User: The target is an SCP domain-containing protein from Diptera: MTDQFKQEVLAEHNRLRAQHSAAPLVLDESMCQYAQAWANNLASKNILQHRTEKRFGENLYVVFGKASCSGADAVQSWYKEIKDYTFAQPDPGVKFSKVGHFTQVVWKSSKRLGVGMGIASGGNGVYVVCNYDPPGNFKNRYAENVTNK

The starting minibinder is: DLEKFKKELKKKIEELAKKHPEYPPHTSFLRILNKAAEKGAYVIVFIVLDKDKISEDFAKDFFKTLKTISEVYPNITFEVKRN

Here is the predicted structure of the unmutated complex.
Amino acid sequence: MTDQFKQEVLAEHNRLRAQHSAAPLVLDESMCQYAQAWANNLASKNILQHRTEKRFGENLYVVFGKASCSGADAVQSWYKEIKDYTFAQPDPGVKFSKVGHFTQVVWKSSKRLGVGMGIASGGNGVYVVCNYDPPGNFKNRYAENVTNK
Amino acid sequence: DLEKFKKELKKKIEELAKKHPEYPPHTSFLRILNKAAEKGAYVIVFIVLDKDKISEDFAKDFFKTLKTISEVYPNITFEVKRN
């Protein structure tokens, strides 16, 4: 994974977070090493599974059939879930599966970001892992952490 | 040839569905792929996985199928997210 890829992921997070009154995230190199290890594991097994260790918040993404993936592509895919988010009813409840990536991207109390990117054998399959500390998506904490544009 | 492409895509999805009869056929998935293929040379399919509804064996076969489709039909891209 290149430094450019990490910076693209960070920059797109922070561009979107600014629109939602969330402070910028900071890359944490130990969290990037942590995320990279999981991305390598996912790419080697050709699966998309959350890490069993619940240390950080986590967004996962894979793309097949595309020669390259920018860091912004993954973040934009997660963020587009905003179209399904109801700011007047902040806790998503049963709608979590439709909006939970977006809410983590803009979660105000998250401060540090780890980024990992793994490429499957043969080059088809780009796996992206983002870890967040503190984790987001706590029940009853959406109103204070997910602000409308 | 678009019609030959659609037939081969349908066949691969049906093979996946036959192997995993515990999951209902995804007619909306096939409809989305066909519509996307009609719109141009490049197709991006967005998929969100819900862990509570998918066995590990199905997930492995599903990802293998997506990878195979994208290798045989290079104008199809799959973007998958995980909850």

Advisor: All structures here, and all judgments of whether a change helps or harms binding, are computed rather than measured.

User: Binder Phe78, on strand 2, packs against target Phe64 and pairs with its backbone. What does F78Y do?

Advisor: Predicted binding is reduced. No reliable pose emerges, so the cause is uncertain, but the added hydroxyl may suit this nonpolar contact poorly.

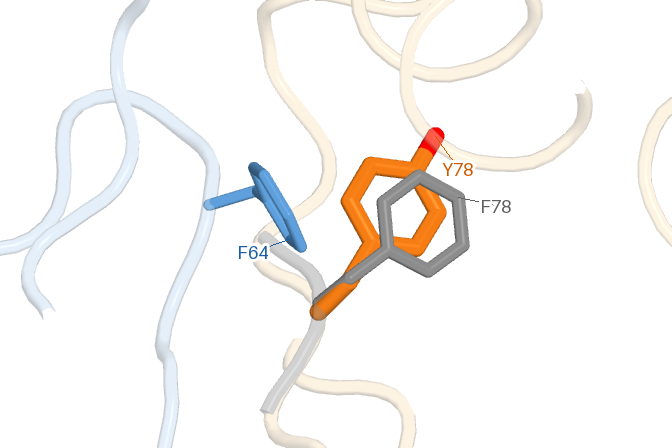
F78Y beside target Phe64, with the old side chain gray, the new one orange and the target blue. Only one of the repeated predictions is pictured each time, with dashes for its possible hydrogen bonds; some don't hold up in repeat predictions, and the text doesn't count them.

User: Next along the strand, Glu79 hydrogen-bonds to target Tyr61 and lies against it and Val63. What about E79M?

Advisor: This mutant scores below the starting design and cannot be placed confidently. Methionine has similar reach, but probably cannot replace the carboxylate's hydrogen bond.

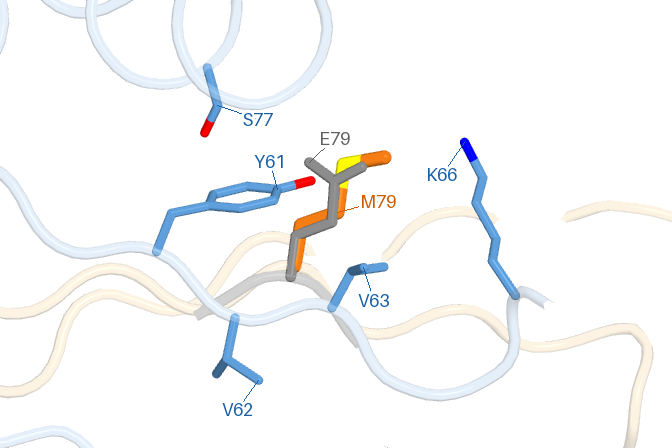
E79M near target Tyr61 and Val63.

User: And E79F, putting a ring beside that tyrosine?

Advisor: Predicted binding is reduced here too, again without a trustworthy pose. Two nonpolar replacements faring alike suggest that the polar tip matters.

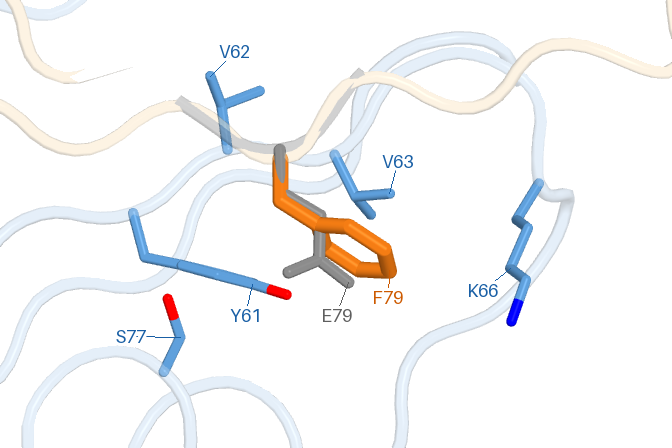
E79F near target Tyr61 and Val63.

User: On binder helix 3, Phe63 rests on target Ile47, Leu48 and Phe64. How does F63L fare?

Advisor: It scores far above the start and becomes the working design. Leucine keeps all three partners, while binder Leu49 now reaches target Leu48 and binder Glu71 reaches target Asn124. The smaller side chain may let the binder settle more snugly.

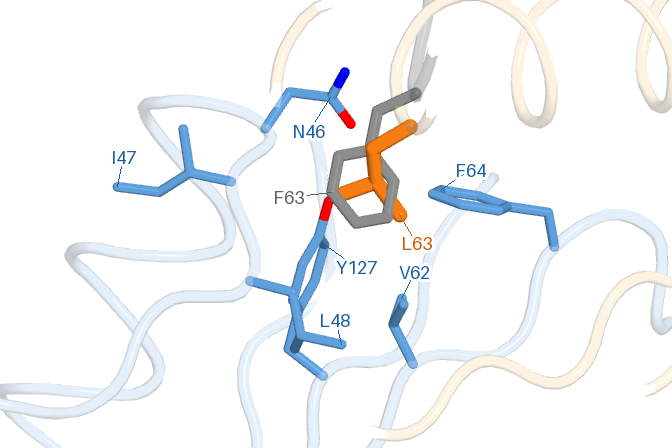
F63L among target Ile47, Leu48 and Phe64.

User: Val48, on binder strand 1, only grazes target Ser97. What happens with V48D?

Advisor: Predicted binding is sharply reduced. The aspartate sits near target Glu81, and repulsion between their negative charges is the likely cause.

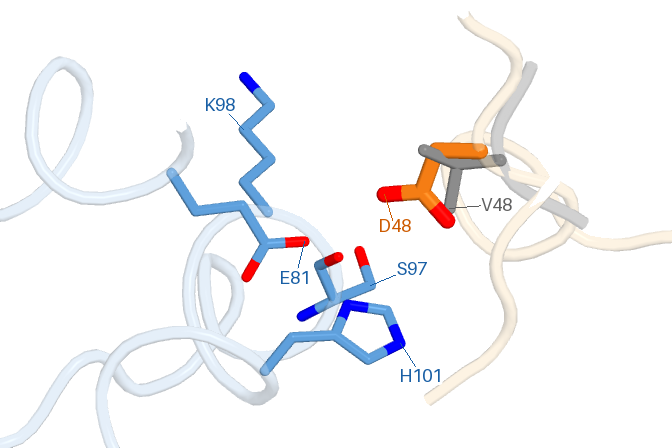
V48D near target Glu81 and Ser97.

User: What about I44L with T77V? Binder Ile44 has no lasting target contact, while Thr77 hydrogen-bonds to the backbone of target Gly65 and touches Lys66.

Advisor: Predicted binding is improved, and both swaps join the working design. Leu44 still lacks a steady partner, Val77 brushes target Val63 through Lys66, and binder Glu79 gains a hydrogen bond to target Ser77. Valine may favor the strand conformation, but neither swap can be credited alone.

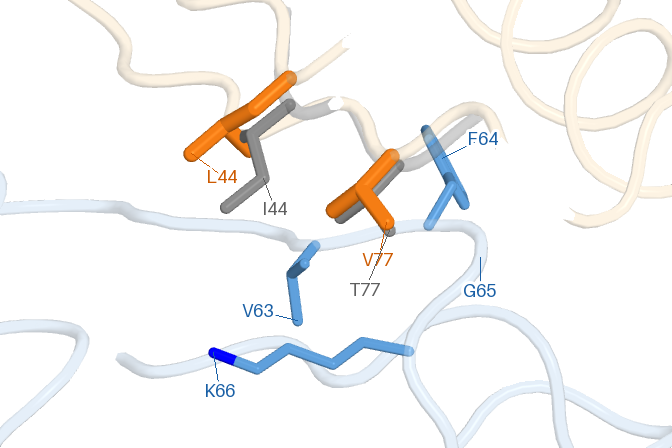
T77V and I44L, with target Val63, Phe64, Gly65 and Lys66.

User: Binder Leu63 now covers target Ile47, Leu48 and Phe64. How does its isomer do, in L63I?

Advisor: The mutant scores far below the working design. Isoleucine loses target Ile47, and the bond from binder Glu79 to target Ser77 disappears. Branching next to the backbone probably suits this helix and patch poorly, so shape seems to matter as well as hydrophobicity.

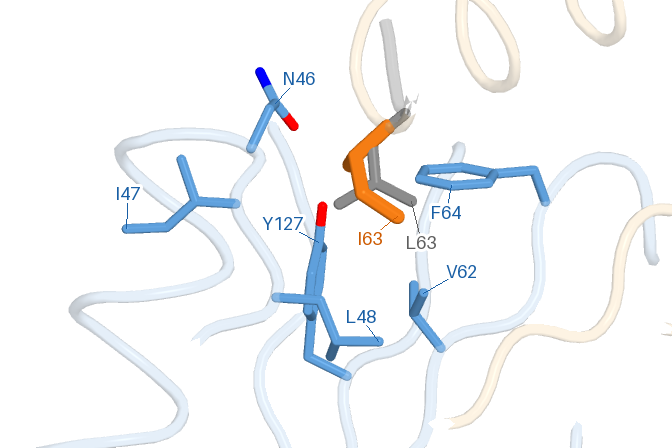
L63I among target Ile47, Leu48 and Phe64.

User: Consider V48Q with K81T. Binder Val48 skims target Ser97. Binder Lys81 forms a salt bridge with target Glu81, bonds to Ser77's backbone, and packs on Ser77, Trp78 and His101.

Advisor: Together they leave predicted binding reduced. Gln48 hydrogen-bonds to target Glu81 and the backbone of Lys98, but Thr81 keeps only Trp78. Losing lysine's reach and charge plausibly outweighs the new bonds, though the effects cannot be separated.

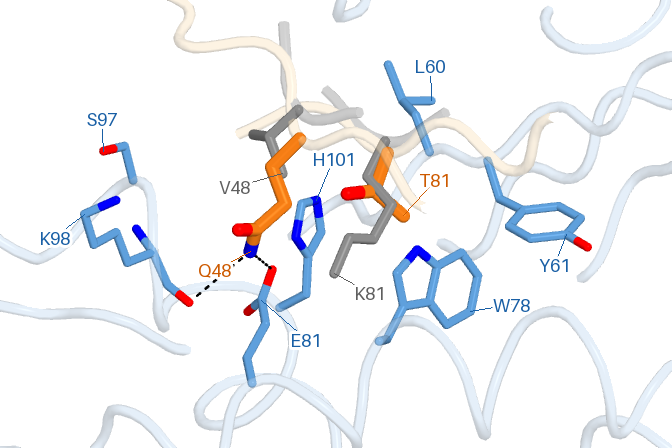
K81T and V48Q near target Trp78, Glu81 and Lys98.

User: Binder Glu71 hydrogen-bonds to target Asn124, and Phe78 sits against target Phe64. What do E71I and F78L do together?

Advisor: They score below the working design. Leu78 preserves the packing and backbone pairing, while Ile71 hardly reaches Asn124. The lost hydrogen bond could be responsible, as could the missing ring.

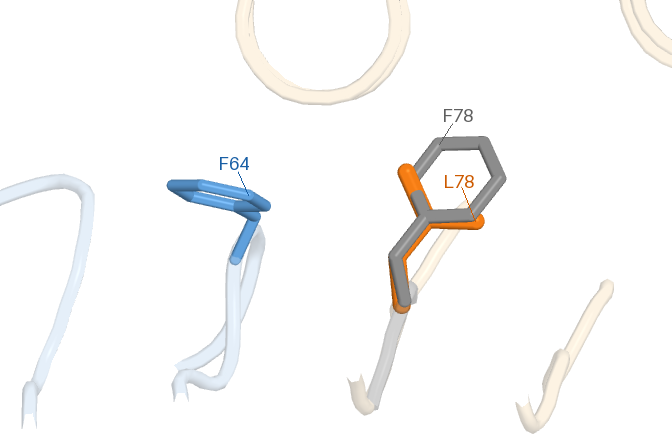
F78L beside target Phe64.

User: Lys64, on binder helix 3, leans on target Asn46. What about K64R?

Advisor: Predicted binding is reduced, despite the conserved charge. Arginine gives up Asn46 for a hydrogen bond to the backbone of target Lys45, apparently an unfavorable trade.

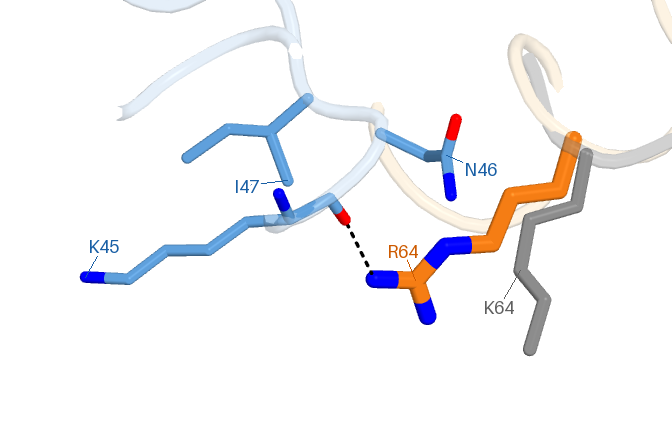
K64R near target Lys45 and Asn46.

User: What if E71I comes alone, replacing the glutamate bonded to target Asn124?

Advisor: It too scores below the working design. Isoleucine packs on Asn124 but cannot hydrogen-bond to it, and binder Glu79 trades target Ser77 for Lys66. A polar partner seems preferable here, and F78L need not have caused the earlier pair's decline.

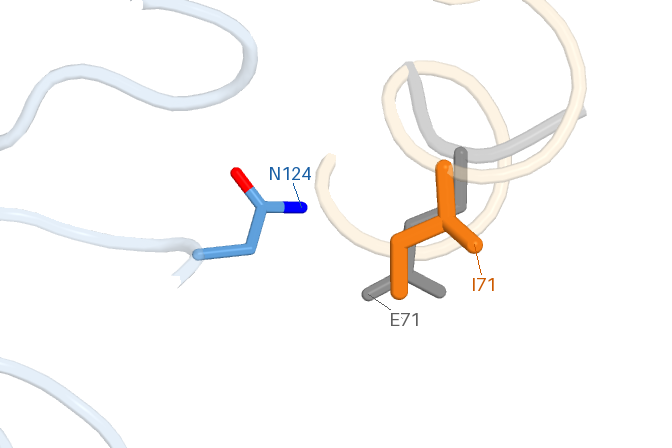
E71I beside target Asn124.

User: How about E79A with R82N? Binder Glu79 bonds to target Tyr61 and Ser77. Binder Arg82 packs on target Leu48 and Leu60, bonds to Leu48's backbone, and uses its own backbone to bond to His50 and His101.

Advisor: Predicted binding is reduced. Ala79 merely touches Tyr61, and Asn82 keeps its packing but loses the Leu48 and His50 bonds. Both shorter side chains shed polar contacts, so either could contribute.

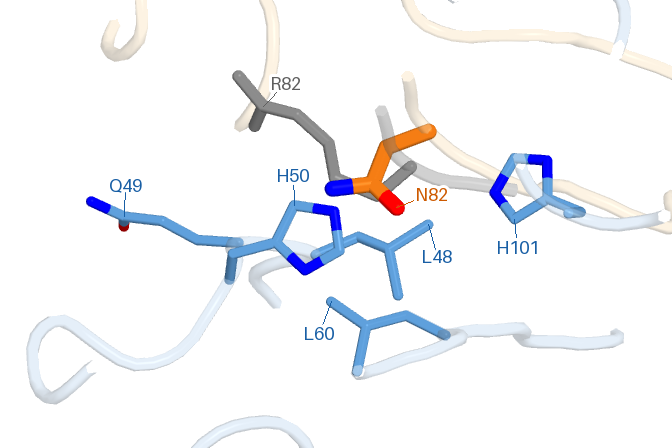
R82N among target Leu48, His50, Leu60 and His101.

User: And E56N with R82A? Binder Glu56 scarcely touches target Gln49, while Arg82 spans target Leu48 and Leu60.

Advisor: This pair scores below the working design. Asn56 stays marginal. Ala82 retains the backbone bonds to both histidines but loses Leu60 and the bond to Leu48. That points toward arginine's long side chain, without isolating it.

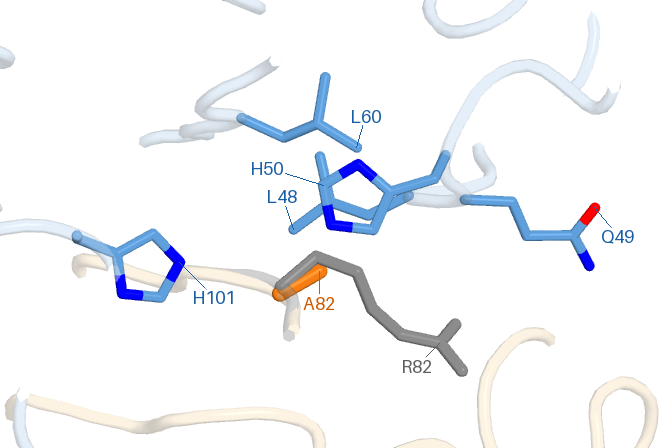
R82A among target Leu48, His50, Leu60 and His101.

User: Binder Lys64 touches target Asn46, and Ser70 packs on target Phe64 and hydrogen-bonds to Asn124. What comes of K64N with S70F?

Advisor: Predicted binding is greatly reduced, and the model finds no dependable pose. A ring might crowd the space serine occupies, but no contacts are available to confirm that or to clear K64N.

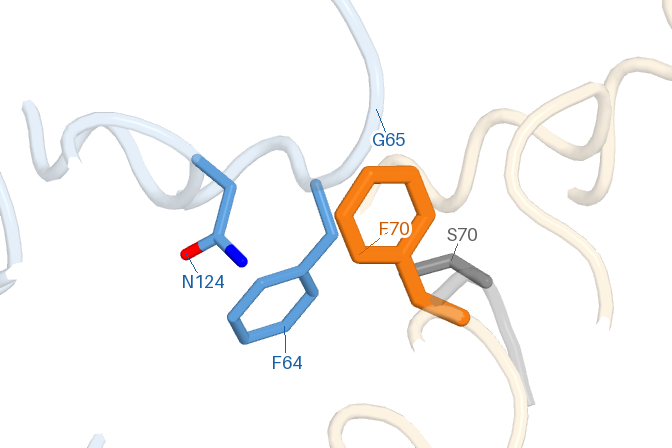
S70F near target Phe64, Gly65 and Asn124.

User: What about L49I with F78R, where binder Leu49 meets target Leu48 and binder Phe78 meets target Phe64?

Advisor: The mutant falls far below the working design. The binder adopts a different pose, with Arg78 forming a salt bridge to target Glu81 and Ile49 lacking steady contact. A charge may be unwelcome against Phe64, though L49I could share the blame.

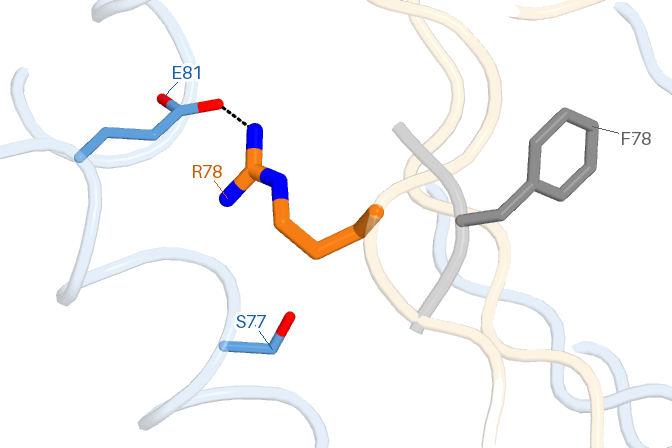
F78R with target Ser77 and Glu81, the old binder overlaid on the new pose.

User: Take S70D with V80I. Binder Ser70 contacts target Phe64 and Asn124, while Val80 packs on target Leu48 and Val62 and pairs with Val62's backbone.

Advisor: Predicted binding is strongly reduced. Yet both positions keep their partners, with Asp70 adding a bond to target Gly65's backbone and Ile80 reaching Phe64. These contacts don't explain the drop, although crowding or a partly buried charge might.

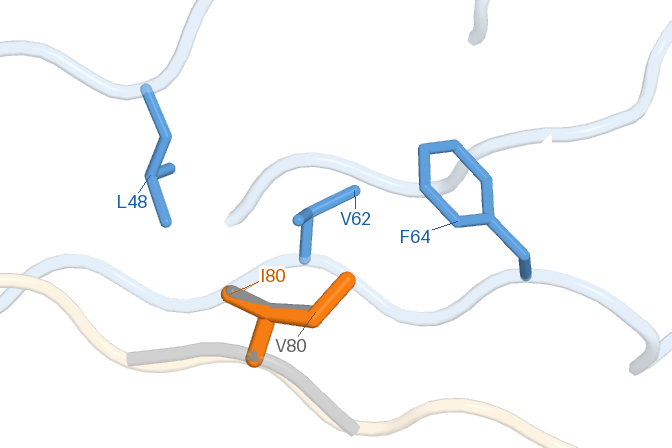
V80I among target Leu48, Val62 and Phe64.

User: Lys67, on binder helix 3, lies against target Phe64 and Asn124. What does K67I do?

Advisor: It scores well below the working design, a large drop. Isoleucine touches target Asn46, Phe64 and Gly123, but binder Ser70 and Glu71 both lose their hydrogen bonds to Asn124. The branched side chain probably disturbs how the helix meets that loop.

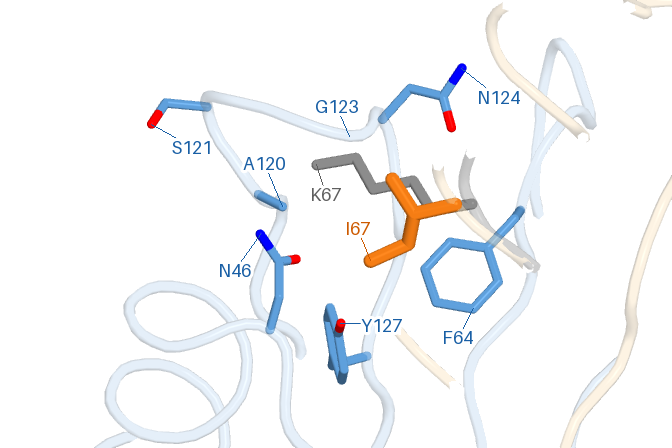
K67I near target Asn46, Phe64, Gly123 and Asn124.

User: Which design comes out best, and what does this target want?

Advisor: The best carries I44L, F63L and T77V, and scores far above the start with a confidently predicted interface: DLEKFKKELKKKIEELAKKHPEYPPHTSFLRILNKAAEKGAYVLVFIVLDKDKISEDFAKDFLKTLKTISEVYPNIVFEVKRN

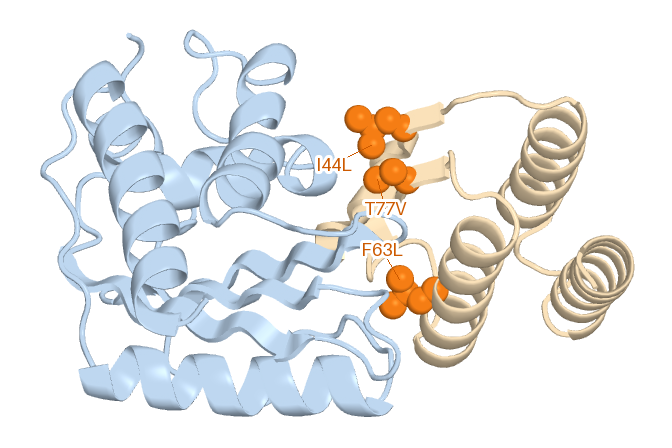
The final complex, target pale blue and binder pale orange, with changed side chains as orange spheres.

The predictions favor a binder strand that pairs with target Val62 and Phe64 through Val80 and Phe78, alongside a helix covering target Ile47, Leu48 and Phe64. Leucine at binder position 63 is the clearest preference, well ahead of phenylalanine or isoleucine.

Around this nonpolar core, they favor polar side chains with reach: binder Glu79 for target Tyr61 and Ser77, Lys64 for target Asn46, and Lys67 and Glu71 for target Asn124. Binder Lys81 facing target Glu81, Arg82 across target Leu48 and Leu60, and a small Ser70 also look worth keeping, though their evidence comes only from paired swaps.

They disfavor a negative charge at binder position 48, tyrosine at 78, isoleucine at 63 or 67, and nonpolar replacements at 71 or 79. Extra contacts alone do not ensure better predicted binding.